Student: Which surface of the target, a Streptomyces GyrI-like small molecule binding domain-containing protein, does this antibody Fv cover?

Target: MRYRIVEKEEFRVVGRKARVPLVHEGGNPAIAGFVRGIGPETLGRITALSDQGPAGIVGVSDRLDPSRAEGTELDYHHGVVTCAEAPEDMDVLAVPAGI

Starting design: VH: QVQLVQSGAEVKKPGSSVKVSCKASGGSIFNHAYGWVRQAPGQGLEWVGSVDHMIEEENYARKFQGRVTITADKSSNIAYMELTSLRFEDTAVYYCARLMGLEFGDIIIHGYNPLDVWGQGTTVTVSS VL: QSALTQPPSASGSPGQSVTISCTGTYNDSKYYKFVSWYQQHAGKVPKLMIFENNKRPSGVPDRFSGSKSGNTASLTVSGLQAEDEADYYCSSYDAKDQEIVFGGGTKLTVL

Predicted structure:
């Protein structure tokens, strides 16, 4: 898995979350099933909140097991980076400023 | 280092379909979202659409909605873009490109918008 | 037509600075909050030069810089060199239409 490390100000991700197993290679069936279950109306509401970078839908993983071993659990967030107030039926992840 | 290698040039008739492949090496195509951008002769870049193959999230440009399908094959590490009902104006170079992934401490984001790795392009010519 | 407007051409002499603009069709800057810039030499593939308005990917010289004010983003190329002659495209996420868009492109000529 290849990722770019960047310096970023604190931001929020608003969307829906699920506890899923970590998969190192290939697709993640639990994530795919979760995303399909959101439904087009709710997904449209989430997408409409996008007003920050990165723009549009992002997938965000947090609360990973320190081992990062295959099959350990994590929180997967399917949402947008936004400054808007989150609707009561949506989940919020506050991502601290980082390097 | 990820590299994207696309299938060769194609000549197609109007009304037919084309399926362009994009093979990733040096990393799994399931670790990022992949987008497709086209460029008609002498023209600028135009968004076609993207799919995050890990989460099966699609984003097709409205212009191509109903005519484009982006898929992937896990075993070969190849993404495909299929465009149907071809028209003369679909003549273009079609690029696959990788959407950026980001890491912030123990937070991982993928599906980030910038296209940081590009394939070499595939020329599709639609003519009778 | 492009939702992001760029001048069709720009030029400068070696060592000068040139700025290329990218203006959205909406007056509300929230629809074009973050802009990326791509460089494309003739016959070559595009290369990402700037993302998030002003950030450079690793390997891009610091003489390439970006900024955004309101509905207009700018790419500035300082210390202009012959190899900077290329087409430059801005790109952003159109939050209204929920799709990535590109500007029409600017052909930069080094005199």
């Amino acid at each position: 898995m290849r990722y770019r490390i960047v310096e970023k100000e604190e931001f929020r991700v608003v969307g829906r979350k699920a506890r899923v197993p970590l998969v190192h290679e290939g697709g993640n069936p639990a994530i795919a099933g979760f995303v399909r279950g959101i439904g087009p109306e709710t997904l449209g509401r989430i997408t409409a909140l996008s007003d920050q970078g990165p723009a549009g839908i992002v997938g965000v993983s947090d609360r990973l097991d320190p081992s990062r071993a295959e099959g350990t659990e994590l929180d997967y967030h399917h949402g947008v980076v936004t400054c808007a107030e989150a609707p009561e039926d949506m989940d919020v992840l506050a991502v601290p400023a980082g390097i | 280092q990820v590299q994207l290698v696309q299938s060769g040039a194609e000549v197609k008739k109007p009304g037919s379909s084309v399926k362009v492949s994009c093979k990733a090496s040096g990393g799994s195509i399931f670790n990022h979202a992949y987008g497709w951008v086209r460029q008609a002769p002498g023209q600028g870049l135009e968004w076609v659409g993207s799919v995050d193959h890990m989460i099966e999230e699609e984003n097709y440009a409205r212009k191509f909605q109903g005519r484009v399908t982006i898929t992937a094959d896990k075993s070969s590490n190849i993404a495909y873009m299929e465009l149907t009902s071809l028209r003369f104006e679909d003549t273009a170079v079609y690029y696959c490109a990788r959407l950026m992934g980001l890491e912030f401490g123990d937070i991982i984001i993928h599906g980030y918008n910038p296209l940081d790795v590009w394939g070499q392009g595939t020329t599709v010519t639609v003519s009778s | 037509q492009s939702a992001l407007t760029q001048p069709p051409s720009a030029s400068g002499s070696p060592g000068q600075s040139v700025t290329i603009s990218c203006t959205g069709t909406y007056n509300d800057s929230k629809y074009y909050k973050f802009v990326s810039w791509y460089q494309q030499h003739a016959g070559k593939v595009p290369k990402l030069m700037i993302f998030e308005n002003n950030k450079r990917p690793s390997g891009v010289p610091d003489r390439f810089s970006g900024s955004k004010s309101g509905n207009t983003a700018s790419l500035t190329v300082s210390g202009l060199q012959a190899e900077d002659e290329a087409d430059y495209y801005c790109s952003s996420y159109d939050a209204k239409d929920q799709e990535i868009v590109f500007g029409g492109g600017t052909k930069l000529t080094v005199l």

Tutor: CDR-H3 runs along the N-terminal segment and the strand around Gly59, CDR-H2 meets the helix bearing Ile31 and Arg36, and VL covers the loop around Gly53. Numbering is sequential along each chain, and only antibody residues carry VH or VL. All structures are predicted, and every binding verdict is computed from their interfaces, not measured.

Student: What does VL Lys55 to Arg do?

Tutor: It is predicted to be neutral, so the starting design stays. Arginine gains a hydrogen bond to the target's Glu7 backbone, perhaps offset by its positive charge sitting near Lys8.

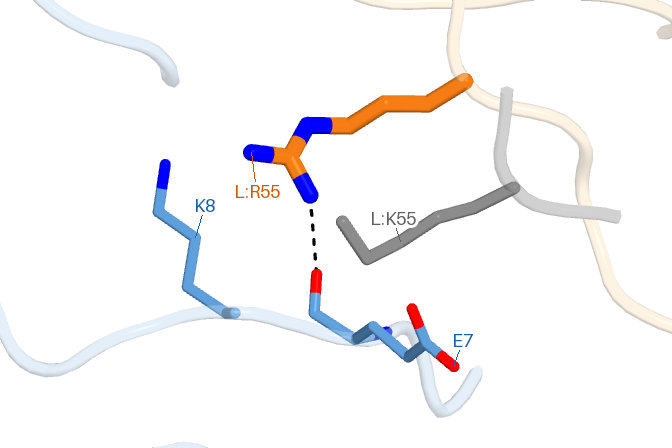
VL Lys55 to Arg beside Glu7 and Lys8, with the old side chain gray, the new orange and target residues blue. Only one of the repeated predictions is pictured each time, with dashes for its possible hydrogen bonds; a bond that most other predictions lack is treated as absent in the text.

Student: And VH His110 to Arg, in CDR-H3?

Tutor: Predicted affinity is higher, making this the current lead. Arginine keeps histidine's packing and backbone bond with Gly59, and its longer side chain adds a hydrogen bond to Tyr3, a plausible source of the gain.

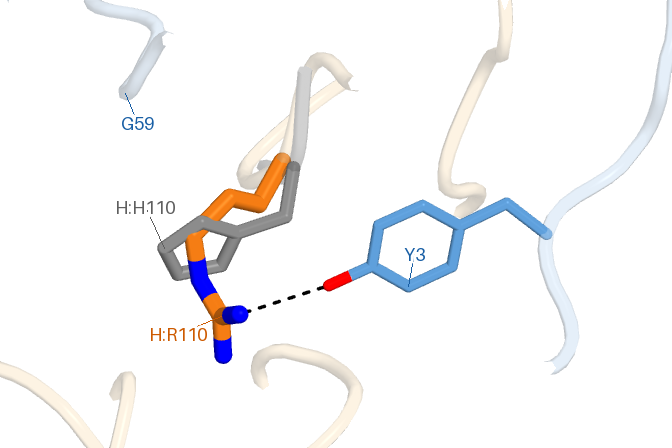
VH His110 to Arg, with target Tyr3 and Gly59.

Student: What about VH Phe104 to Val?

Tutor: This is predicted to be beneficial and is kept. Phenylalanine touches Val6, Lys8 and Phe11, valine only Lys8. Lost contacts don't explain a gain, though the ring may be crowded there.

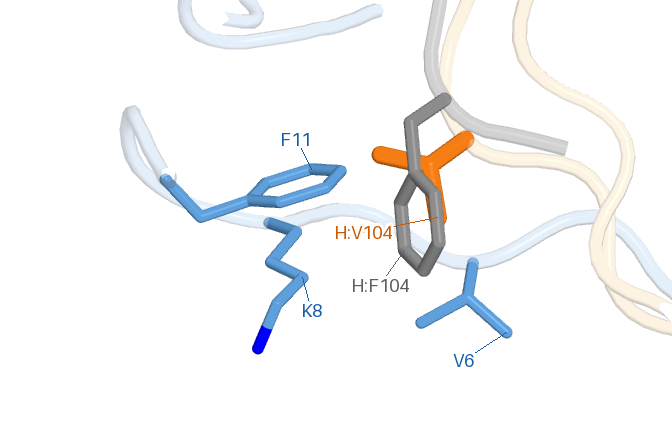
VH Phe104 to Val, with target Val6, Lys8 and Phe11.

Student: Nearby, VH Gly101 to Val?

Tutor: It is expected to enhance affinity and joins the current lead. Glycine's backbone bond to Arg4 disappears, and valine finds no consistent partner, though VH Ile55 gains contact with Tyr76. Valine might help by stiffening the loop.

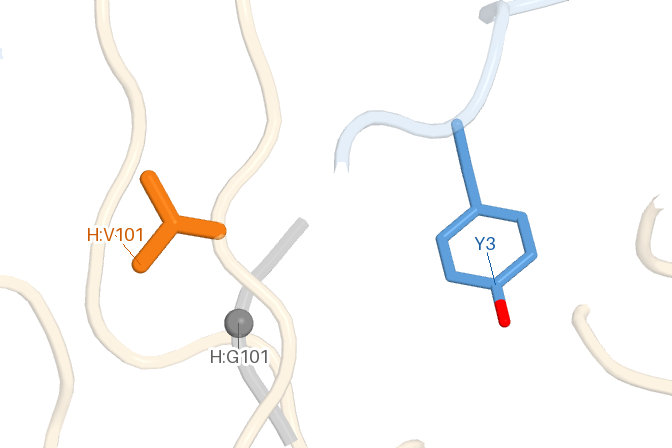
VH Gly101 to Val, with target Tyr3.

Student: How does VH Leu102 to Tyr fare?

Tutor: The model finds it less likely to bind, so leucine stays. Leucine has no persistent contact here, whereas tyrosine reaches Ile5, Lys8 and Phe11. Added contact need not mean a better fit.

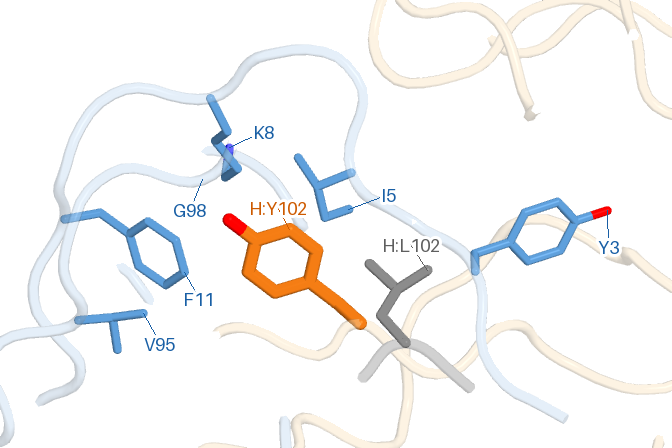
VH Leu102 to Tyr, with target Tyr3, Ile5, Lys8 and Phe11.

Student: And VH Ile109 to Trp?

Tutor: Predicted affinity is far lower, and it is dropped. Isoleucine rests against Phe11 and Val60. Tryptophan leaves Phe11 and spreads toward Val13, Val81 and Ile99, while the salt bridge from VL Glu52 to Lys8 disappears. The indole is probably too bulky for this hydrophobic site.

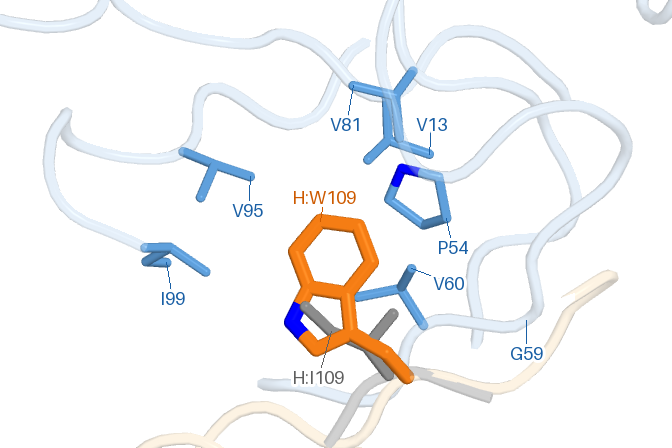
VH Ile109 to Trp, with target residues including Val13, Val60, Val81 and Ile99.

Student: What if VH Met54 to Ile comes with VH Met100 to Phe?

Tutor: The pair is predicted to be deleterious and is discarded. In CDR-H2, isoleucine keeps the backbone bond to Asn28 but loses methionine's packing against Asn28 and Ile31. Phenylalanine newly reaches Tyr3, yet the antibody moves, breaking links to Arg36 and His78.

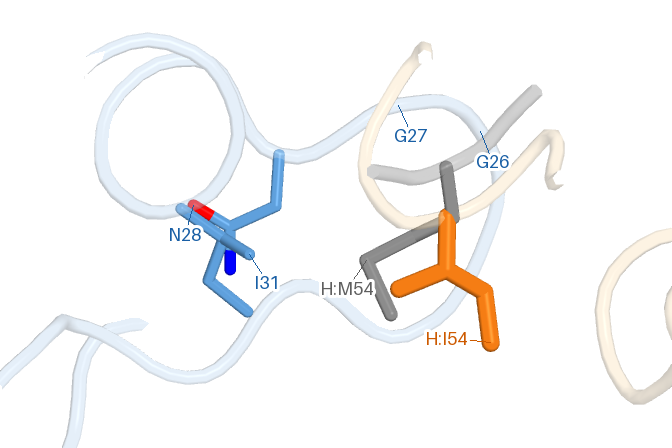
VH Met54 to Ile, with target Gly26, Gly27, Asn28 and Ile31.

Student: Does VH Glu56 to Asp matter?

Tutor: It is expected to reduce affinity, so glutamate remains. Glutamate lies against Ala32 and forms a salt bridge with Arg36. Aspartate has the same charge but only grazes Arg36, apparently too short to pair with it.

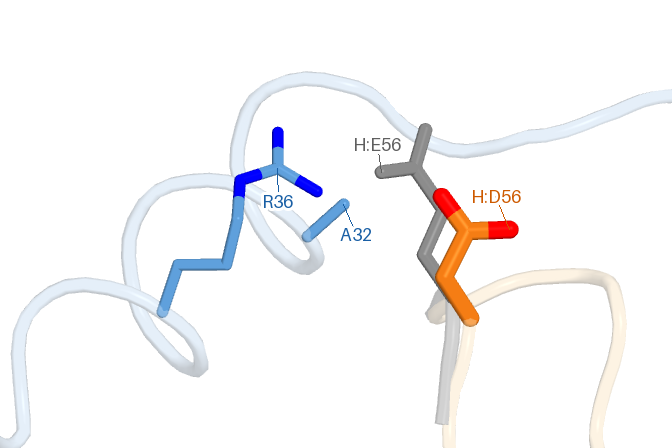
VH Glu56 to Asp, with target Ala32 and Arg36.

Student: What of VH Met54 to Arg, VL Lys30 to Arg and VL Lys55 to Leu together?

Tutor: By the model, this design is much less likely to bind and is set aside. VH Arg54 keeps the backbone bond but loses the packing with Asn28 and Ile31, while both VL positions lose faint contacts. No substitution can be blamed individually.

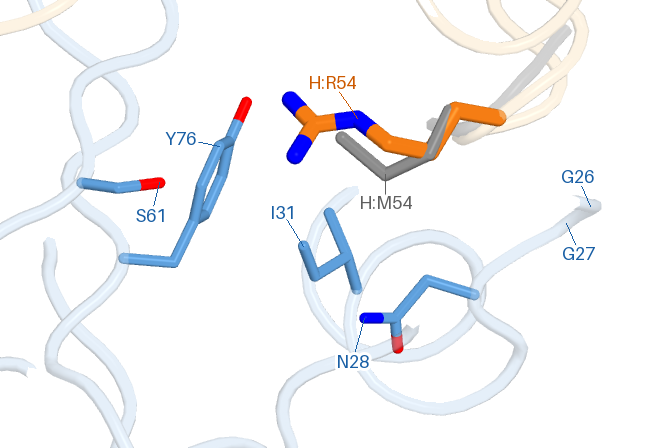
VH Met54 to Arg, with target residues including Asn28 and Ile31.

Student: And VH Met54 to Ile alone?

Tutor: Predicted affinity is lower, so methionine stays. Isoleucine merely brushes Gly26, Gly27 and Asn28, without the backbone bond or Ile31 contact. A flexible, unbranched, nonpolar side chain seems to fit this loop better.

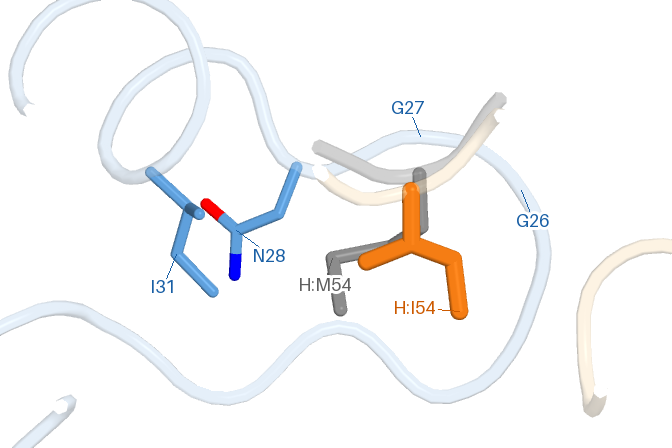
VH Met54 to Ile alone, with target Gly26, Gly27, Asn28 and Ile31.

Student: How about VH Glu57 to Val with VL Pro57 to Leu?

Tutor: Together they are predicted to be beneficial, and both carry forward. Valine trades a hydrogen bond to His78 for nonpolar contact with the target's Ile57, and leucine reaches Tyr3, which proline does not. The antibody also repositions, so the credit cannot be divided.

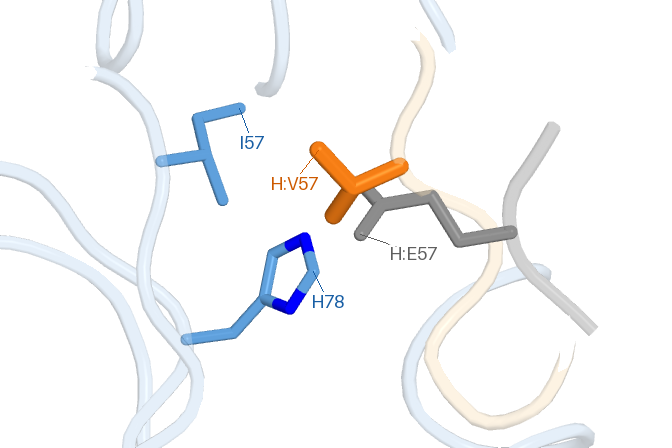
VH Glu57 to Val, with target Ile57 and His78.

Student: What happens with VH Met100 to Phe, VL Lys33 to Phe and VL Lys55 to Arg?

Tutor: The model rates this more likely to bind, and it becomes the current lead. VH Phe100 contacts Arg4 where methionine met Tyr3. VL Phe33 gives up a salt bridge to Glu9 and lies against Gln52 and Gly53, where glycine leaves room for a flat ring. VL Arg55 keeps lysine's bond to the Glu7 backbone but sits near Lys8. As the complex resettles, VH Met54 regains its hold on Asn28, lost in the previous step. The gain belongs to the combination.

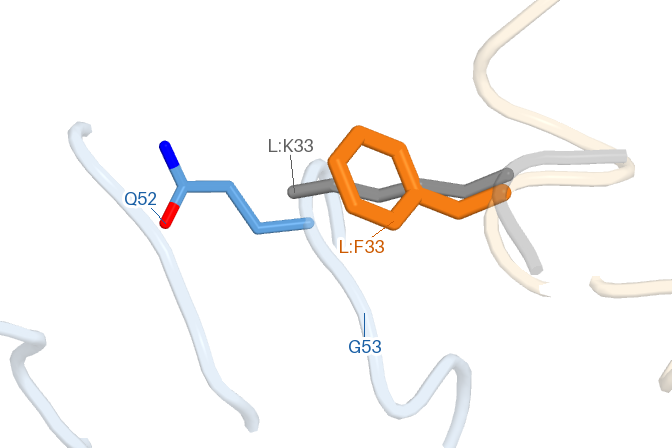
VL Lys33 to Phe, with target Gln52 and Gly53 and the old binder overlaid on the new pose.

Student: And VH Leu102 to Tyr, now with VL Ala95 to Thr?

Tutor: This is expected to reduce affinity, and neither is kept. Tyrosine adds Lys8 to leucine's Val6 contact, but VH Glu103 loses Ile5. Threonine, like alanine, only skims the loop around Ala55. Tyrosine's earlier result makes it the likelier cause.

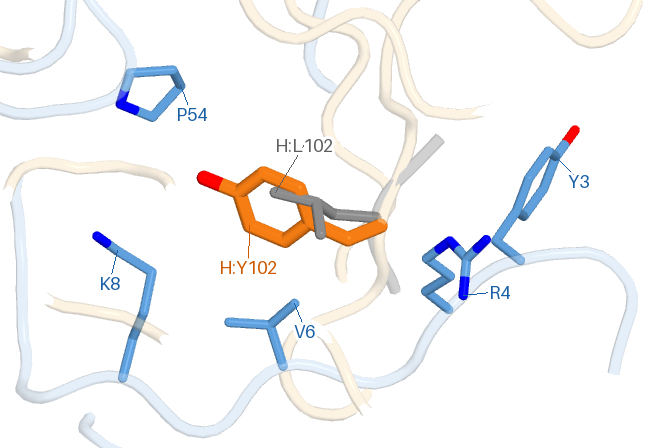
VH Leu102 to Tyr, with target residues including Val6 and Lys8.

Student: What about VH Ile107 to Pro with VL Phe33 to Trp?

Tutor: They are predicted to be strongly deleterious and are dropped. Proline retains Asp62 and Val95 and adds Val60, while tryptophan keeps Gly53 but loses Gln52. The antibody shifts, losing contacts with Arg2, Ile31 and Tyr76. Proline may distort CDR-H3, but neither substitution is isolated.

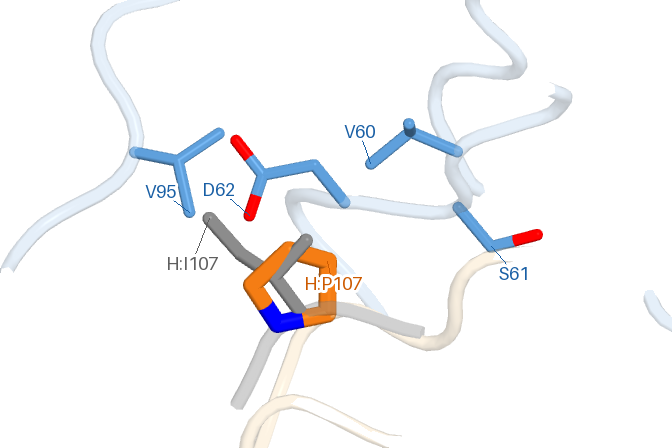
VH Ile107 to Pro, with target Val60, Ser61, Asp62 and Val95.

Student: And VH Leu99 to Trp?

Tutor: Predicted affinity is much lower, so leucine stays. Neither residue consistently touches the target, but VH Ile109 loses Val58. The extra bulk may disturb CDR-H3 from its base.

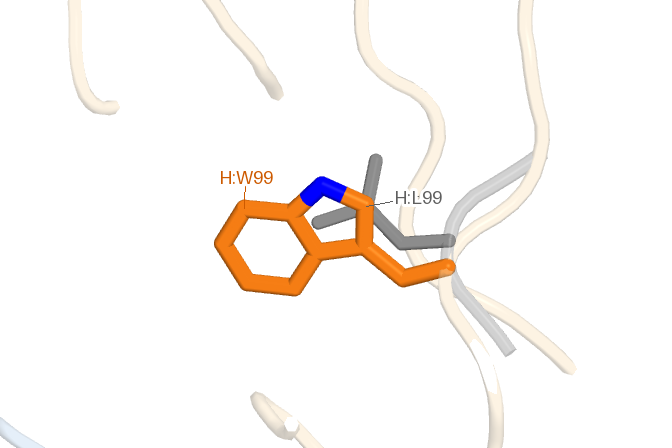
VH Leu99 to Trp, with no target residue close enough to draw.

Student: In CDR-H2, VH Ile55 to Pro?

Tutor: It is expected to reduce affinity sharply and is rejected. Proline keeps Ile31 and Tyr76 and adds Leu74, but the binding orientation changes and VH Met54 loses Ile31 and its backbone bond to Asn28. Proline's constrained backbone probably misplaces its neighbor.

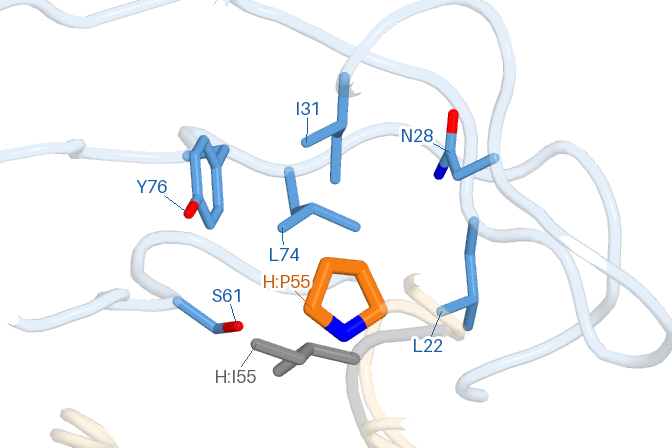
VH Ile55 to Pro, with target Asn28, Ile31, Leu74 and Tyr76 and the old binder overlaid on the new pose.

Student: What about VH Glu103 to Asp with VH Arg110 to His?

Tutor: The model finds this far less likely to bind, and the current lead stands. Aspartate keeps the Arg68 salt bridge but loses Ile5 and the backbone bonds to Arg4 and Val6, as the antibody shifts. Histidine preserves the Gly59 contacts but reverses an earlier gain, so both may contribute.

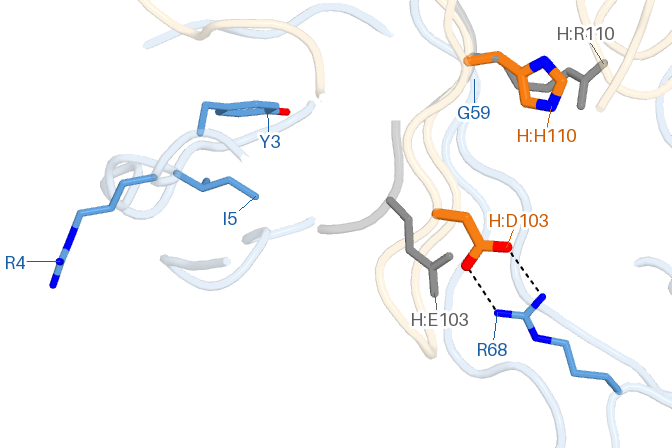
VH Glu103 to Asp and VH Arg110 to His, with target Tyr3, Arg4, Ile5, Gly59 and Arg68.

Student: Which design is best overall?

Tutor: The one from step twelve, with a confidently modelled interface and predicted affinity far above the start. It carries VH Val57, Phe100, Val101, Val104 and Arg110, plus VL Phe33, Arg55 and Leu57.

Final design: VH: QVQLVQSGAEVKKPGSSVKVSCKASGGSIFNHAYGWVRQAPGQGLEWVGSVDHMIEVENYARKFQGRVTITADKSSNIAYMELTSLRFEDTAVYYCARLFVLEVGDIIIRGYNPLDVWGQGTTVTVSS VL: QSALTQPPSASGSPGQSVTISCTGTYNDSKYYFFVSWYQQHAGKVPKLMIFENNRRLSGVPDRFSGSKSGNTASLTVSGLQAEDEADYYCSSYDAKDQEIVFGGGTKLTVL

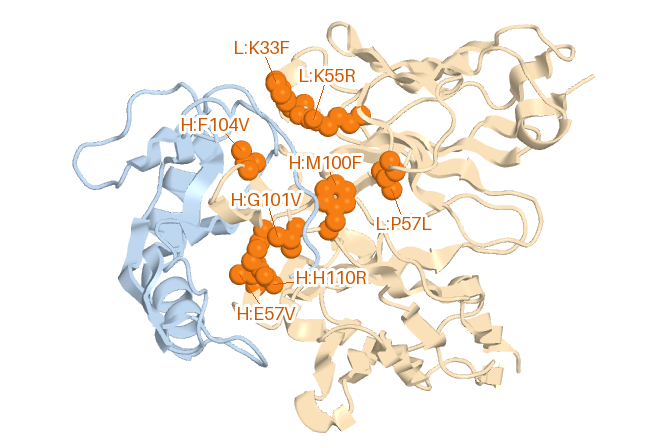
The whole final complex, with the target pale blue, the binder pale orange and side chains differing from the start as orange spheres.

Student: So what does this target want?

Tutor: The predictions favor a CDR-H3 that pairs backbone to backbone with Arg4 and Val6, through VH Val101 and Glu103, and with Gly59 and Ser61, through VH Arg110 and Ile108. They prefer moderately sized aliphatic side chains at VH 99, 102, 104 and 109, and arginine over histidine at VH 110. In CDR-H2, they favor VH Met54 and Ile55 against Ile31, and a full-length glutamate at VH 56 to reach Arg36. VH Val57 and Phe100 and VL Phe33 and Leu57 have support only in combination. They disfavor large aromatics at VH 99, 102, 104 and 109, shortened acids, and proline at VH 55 and possibly VH 107.